# Mutating a minibinder against a PilZ domain protein

The target, a PilZ domain-containing protein from Acidobacteriota: MTKSRSQLDTSSKQGRQRRRFTRHRTDLPLTVTVLRQDGYVRLQGRCHEVAEAGLGGVISTALVSGEVVSLEFSIPDVSRPLVLRAVVRHRASFVHGFEFIGLSPEQRECILTFARPLPLVP

The starting 84-residue minibinder: GKINVKAEVDGKEIELEVDESEVKKIKDSSAAYRIIKRHAKLLKDFGVKDVDVTFLDEGISSEALLYVIAVVLKKILKKVKKQQ

Predicted structure:
């Protein structure tokens, strides 16, 4: 969001916050597990886009930027759900951006292979 | 059928009903997502800071959740516009 080219749309950037990885449109169930004072809470939502380093999801409860969560979703090529750790990087109402942390090479390859044939997000 | 939800708008509780007919008017998940993004921005422009939604009925699928949120945001925006 930080370099040149101010524009009226969301692609405008103040130089630094441009997307670093290609994003792909998707639509699949997403489970988010977060630690609260009373223990772990399991939240349901939908993943609407995915990239090498993160995903976007709609969750019915607002999460706080900086929270570390567990994300769970199923990839057609993988018999078990993929379970990843992520941090909440930004939020607009119910739309959240998550950045993966600690991905194994195998997990990264699974995500890339899954995302490759999906439509690109402009 | 009706889906009962509880919405919190800047800490104030509002109970809402969402008819399945309203959900069915939304063509697909892409349309629901666009509605959510647009209405979230508009609500922010009208000064609404936070909206939360709690489903009062058990067993709501993740897909239904998306469509219901879209309908709820439309209803909240309509209400906010009336108050201005």
């Amino acid at each position: 969001m930080t370099k040149s080219r101010s524009q009226l749309d969301t692609s405008s950037k103040q130089g630094r916050q441009r997307r670093r990885f290609t994003r792909h449109r998707t639509d699949l169930p997403l489970t988010v597990t977060v630690l609260r004072q009373d223990g772990y809470v399991r939240l349901q939502g939908r993943c609407h886009e995915v990239a090498e380093a993160g995903l976007g999801g709609v969750i019915s409860t607002a999460l706080v930027s900086g929270e570390v969560v567990s994300l769970e979703f199923s990839i057609p090529d993988v018999s078990r759900p993929l379970v990843l750790r992520a941090v909440v990087r930004h939020r607009a109402s119910f739309v959240h951006g998550f950045e993966f942390i600690g991905l194994s090479p195998e997990q990264r390859e699974c995500i890339l292979t899954f995302a490759r044939p999906l439509p690109l997000v402009p | 059928g009706k889906i009962n939800v509880k919405a919190e708008v800047d800490g104030k509780e509002i109970e809402l009903e969402v008819d399945e007919s309203e959900v069915k008017k939304i063509k697909d998940s892409s349309a629901a997502y666009r509605i959510i993004k647009r209405h979230a921005k508009l609500l922010k422009d009208f000064g609404v800071k936070d909206v939360d939604v709690t489903f009062l009925d058990e067993g709501i699928s993740s897909e239904a959740l998306l469509y219901v949120i879209a309908v709820v945001l439309k209803k909240i925006l309509k209400k906010v516009k009336k108050q201005q």

The site was a patch of target strands and loops, with Val58 and Phe94 offering hydrophobic surface among the polar Asp27, Gln44, Arg46, His48, Ser60 and Arg91. The binder met it with helices 2 and 3, strand 3 and an adjoining loop. All structures and changes in binding described here were computed predictions, not experimental observations.

## Round 1: E63K

Binder Glu63, on helix 3, only grazed target Arg46. The lysine variant outperformed the start in silico and was kept. Lys63 lay against Arg46, so better packing may have outweighed the repulsion between like charges.

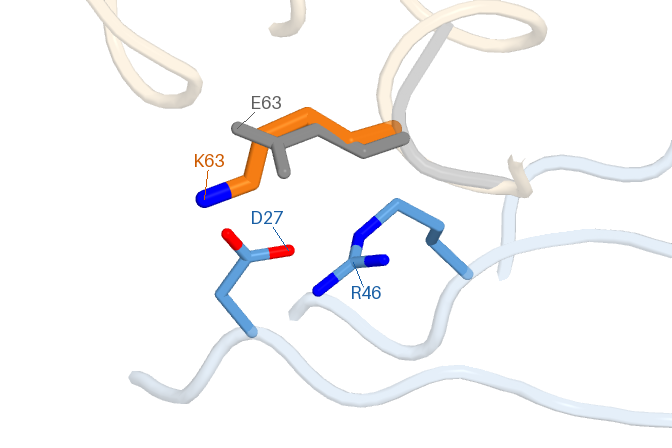
E63K near target Asp27 and Arg46, with the old side chain gray, the new one orange and target residues blue. Here and below, any dashes link polar atoms that lie close in one sampled model; only those that persist from model to model count as bonds in the text.

## Round 2: I36A, F55L and L73M

Binder Ile36 brushed target Val58 and Val95, Phe55 brushed target Ser60, and Leu73 rested on target Phe94. The triple mutant underperformed in silico and was dropped. It had no reliable pose, and no single mutation could be blamed.

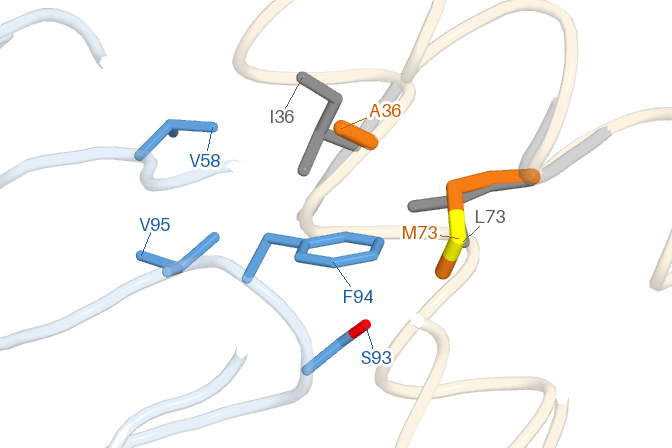
L73M and I36A with target Val58, Ser93, Phe94 and Val95.

## Round 3: V53A

Binder Val53, on strand 3, leaned on target Phe94. Alanine outperformed it in silico by a wide margin, giving a new best design so far. Ala53 still reached Phe94, while binder Ile36 and Ile69 settled on target Val58 and binder Lys37 hydrogen-bonded to target His48. The smaller side chain probably let the surfaces fit more closely.

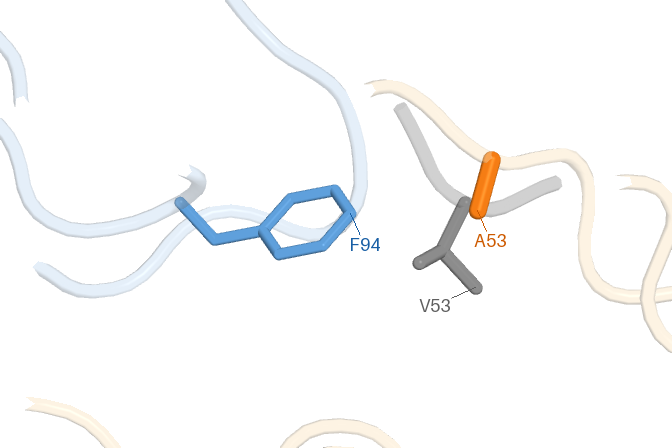
V53A beside target Phe94.

## Round 4: A40K

On helix 2, binder Ala40 sat against target Ala92. With lysine there, the design badly underperformed in silico. Lys40 reached target Ala92 and Ser93, but the pose shifted and binder Lys37 lost target His48, suggesting too little room for a long side chain.

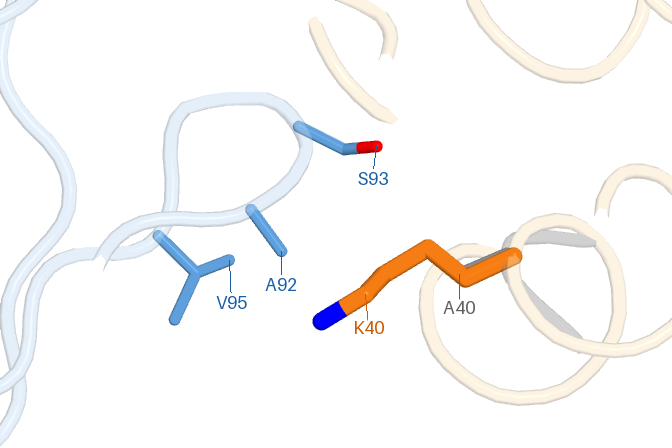
A40K with target Ala92, Ser93 and Val95.

## Round 5: Y33F

Binder Tyr33, on helix 2, hydrogen-bonded to target Asp27 and packed against Asp27, His48 and Val58. Removing its hydroxyl made the design underperform severely in silico. Phe33 kept the packing without the hydrogen bond, and binder Lys37 and Asp52 lost their bonds to target His48 and Ala62. The hydroxyl apparently helped position the wider interface.

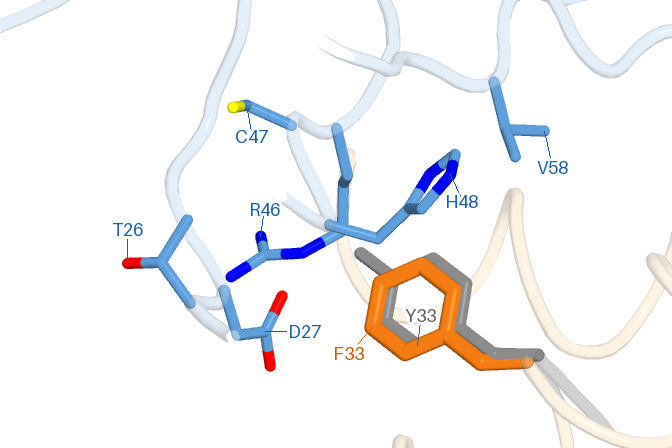
Y33F among target Asp27, His48 and Val58.

## Round 6: D50T

Binder Asp50, in the loop, formed a salt bridge with target Arg91. Threonine roughly matched it in silico and was not adopted. Thr50 hardly reached Arg91, and binder Asp52 lost its bond to target Ala62. The salt bridge seemed dispensable, perhaps because water competes well for such charges.

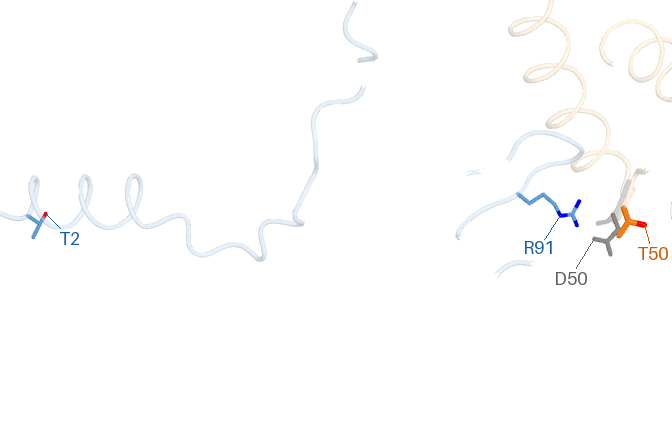
D50T near target Arg91.

## Round 7: Y33R, A40N and D50Y

These mutations replaced the binder's tyrosine at target Asp27, His48 and Val58, its alanine against target Ala92, and its aspartate paired with target Arg91. In silico, the combination greatly underperformed the best design so far. No credible pose emerged. Rounds 4 and 5 made positions 40 and 33 suspects, but neither was isolated here.

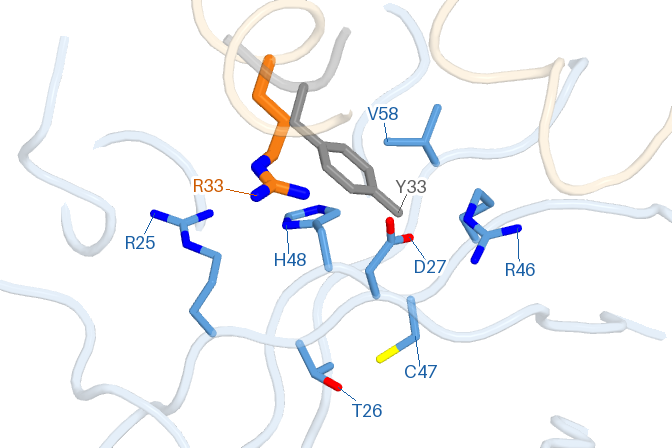
Y33R with target Asp27, Arg46, His48 and Val58.

## Round 8: L66Q

Binder Leu66, on helix 3, lay across target Arg46 and Val58. Glutamine underperformed it heavily in silico. The complex had no dependable pose, plausibly because a polar amide suited neither the valine nor the arginine's hydrocarbon stem.

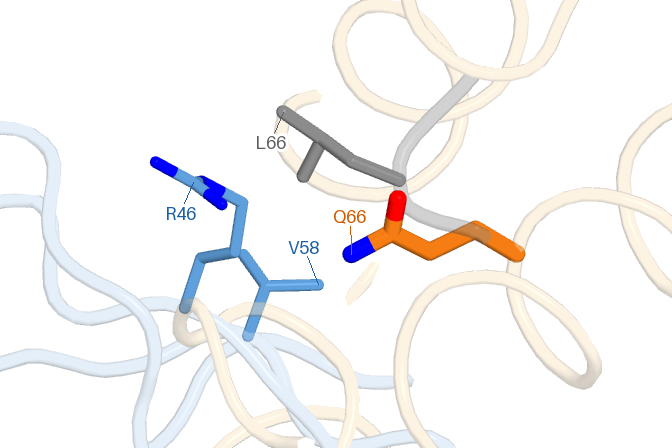
L66Q beside target Arg46 and Val58.

## Round 9: Y33P

Binder Tyr33 still spanned target Asp27, His48 and Val58. The proline variant underperformed sharply in silico. Pro33 touched only target Arg46, and the shifted binder lost its hydrogen bonds to Asp27 and His48. Proline lacks both the aromatic ring and the hydroxyl, and may also have distorted helix 2.

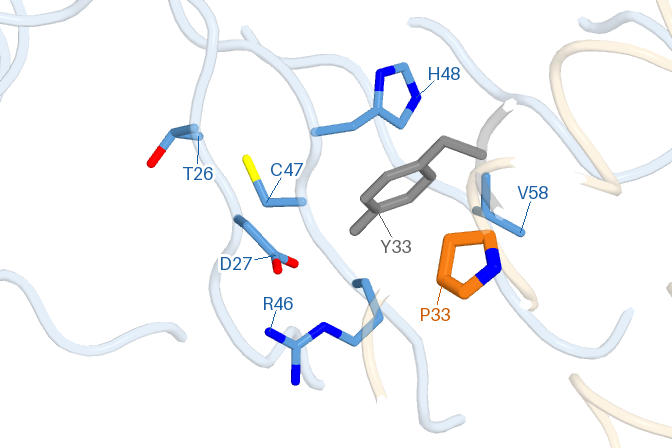
Y33P with target Asp27, Arg46, His48 and Val58.

## Round 10: K49S

Binder Lys49, in the loop, made only glancing contact with target Arg91. Serine there underperformed by a large margin in silico. The model found no convincing pose, which the loss of so light a contact did not explain.

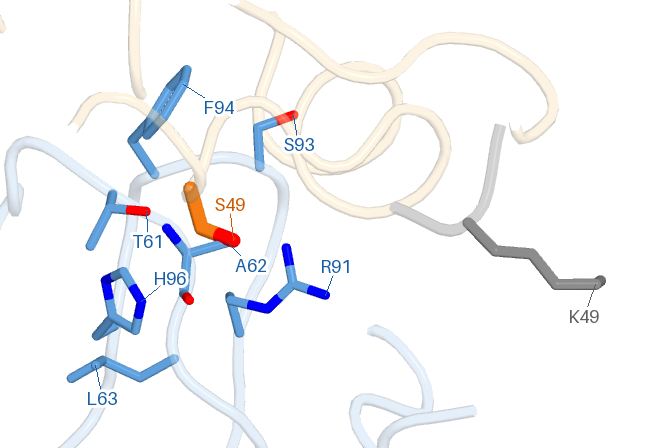
K49S near target Ala62, Arg91 and Phe94.

## Round 11: L65Q

Binder Leu65, on helix 3, packed against target Gln44 and Ser60. The glutamine variant outperformed the best design so far in silico and replaced it. Gln65 merely skimmed Gln44, while binder Ala53 gained a backbone-to-backbone hydrogen bond with Ser60 and binder Ile69 regained contact with that serine. Removing leucine from this polar edge may have let strand 3 approach.

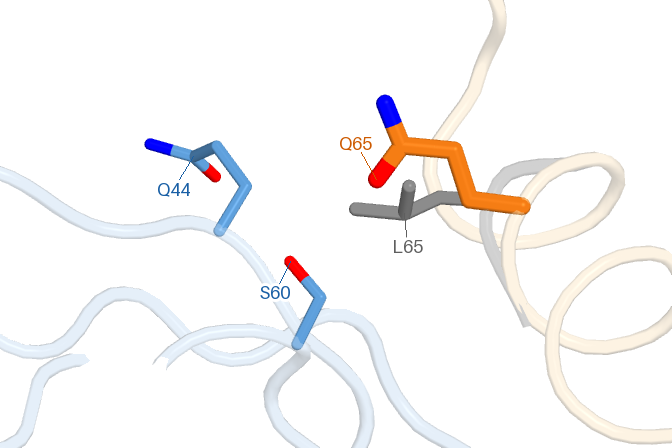
L65Q beside target Gln44 and Ser60.

## Round 12: K49E

This mutation reversed the charge of binder Lys49, which had been only marginally in touch with target Arg91. In silico, the variant underperformed drastically. Despite a charge complementary to Arg91, it yielded no trustworthy pose. Together with serine, this hinted at a role for lysine that the side-chain contacts did not reveal.

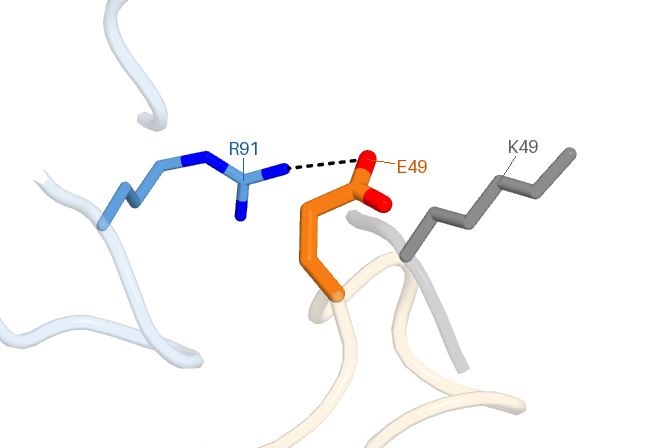
K49E near target Arg91.

## Round 13: L66E

Binder Leu66, resting on target Arg46 and Val58, became an acid. The result greatly underperformed in silico. Glu66 kept that packing and hydrogen-bonded to target His48, but sat near the like charge of target Asp27. Binder Tyr33 lost Asp27, and binder Lys37 lost its bond to His48. As with glutamine, a polar group seemed ill suited here.

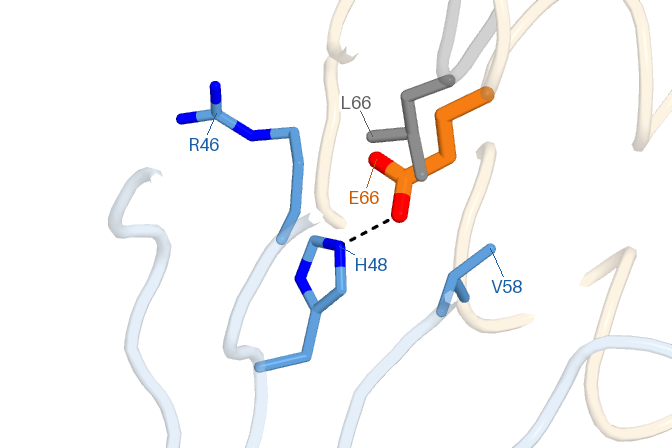
L66E among target Arg46, His48 and Val58.

## Round 14: S30K, D50E and I69L

Binder Ser30, on helix 2, had no lasting target contact, Asp50 paired with target Arg91, and Ile69, on helix 3, touched target Val58, Ser60 and Phe94. Together the mutations outperformed the best design so far in silico, and all were carried forward.

Lys30 stayed free, Glu50 traded the salt bridge for packing on target Ala62, and Leu69 kept Ser60 and Phe94. Binder Val72 and Leu73 gained contact with target Phe94 and Ser93, respectively. Fuller coverage around Phe94 may have helped, though no mutation could be credited alone.

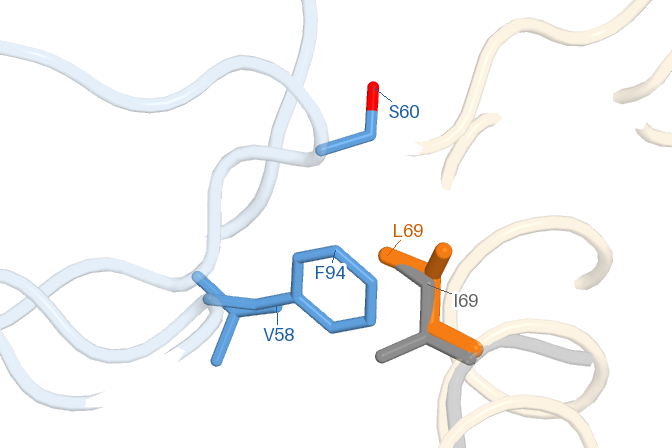
I69L with target Val58, Ser60 and Phe94.

## Round 15: L69K

Binder Leu69 nestled against target Ser60 and Phe94. Lysine in its place strongly underperformed in silico. Lys69 hydrogen-bonded to the Ser60 backbone, but the pose moved. Binder Ser29 and Tyr33 lost their bonds to target Asp27, which paired with binder Lys30 instead. Accommodating a charge at this hydrophobic position probably pulled the binder out of register.

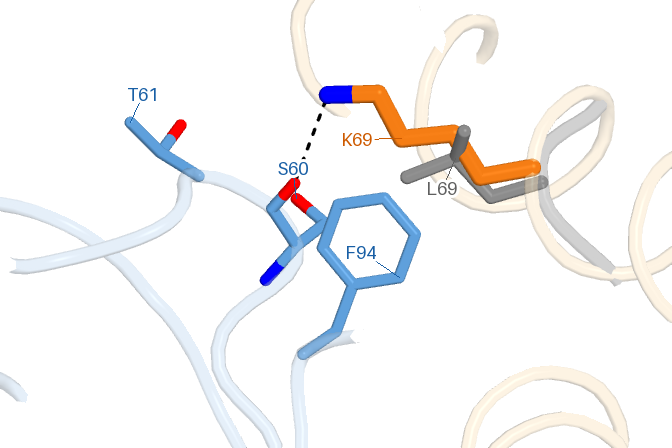
L69K with target Ser60, Thr61 and Phe94.

## Round 16: K30S

Binder Lys30, which had no persistent target partner, reverted to serine. The two designs performed about equally in silico, so lysine stayed. Ser30 just brushed target Arg25, and binder Lys49 lost a backbone hydrogen bond to target Arg91. The gain in round 14 therefore probably came from D50E, I69L or both.

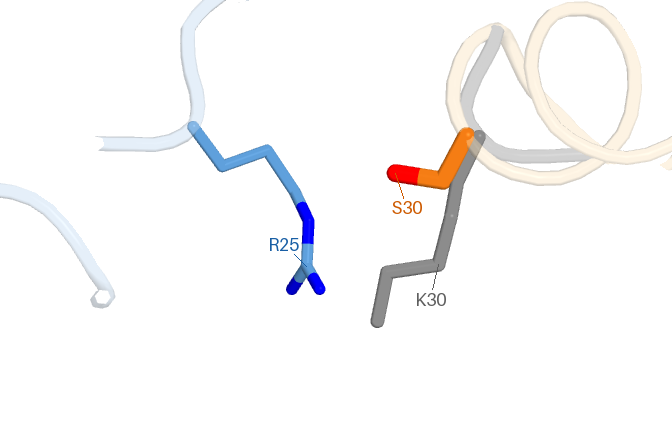
K30S near target Arg25.

## What the predictions favored

The overall best design came from round 14 and carried S30K, D50E, V53A, E63K, L65Q and I69L. It far outperformed the start in silico, with a confidently modelled interface.

Its sequence: GKINVKAEVDGKEIELEVDESEVKKIKDSKAAYRIIKRHAKLLKDFGVKEVDATFLDEGISSKAQLYVLAVVLKKILKKVKKQQ

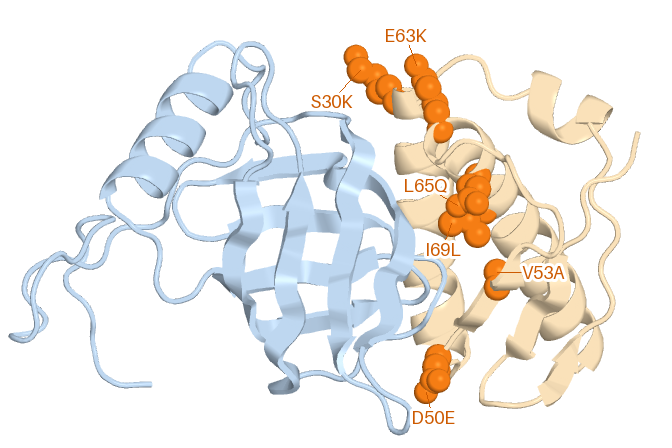
The final complex, with the target pale blue, the binder pale orange and side chains that differ from the start as orange spheres.

The predictions favored a hydrophobic center, with binder Ile36 and Leu66 on target Val58, and binder Val51, Ala53, Leu69, Val72 and Leu73 around target Phe94. Hydrogen bonds framed it, from binder Ser29 and Tyr33 to target Asp27, Lys37 to target His48, Ser62 to target Arg46, Asp52 to target Ala62, and the Ala53 backbone to target Ser60.

On the binder, the model preferred tyrosine at 33, small side chains at 40 and 53, glutamine over leucine at 65, and lysine at 63 and, for unclear reasons, at 49. Position 30 was tolerant, and position 50 needed no salt bridge. The changes to avoid were losing the Tyr33 hydroxyl, crowding position 40, replacing Lys49, and putting polar or charged groups at 66 or a charge at 69, even when they made a new hydrogen bond.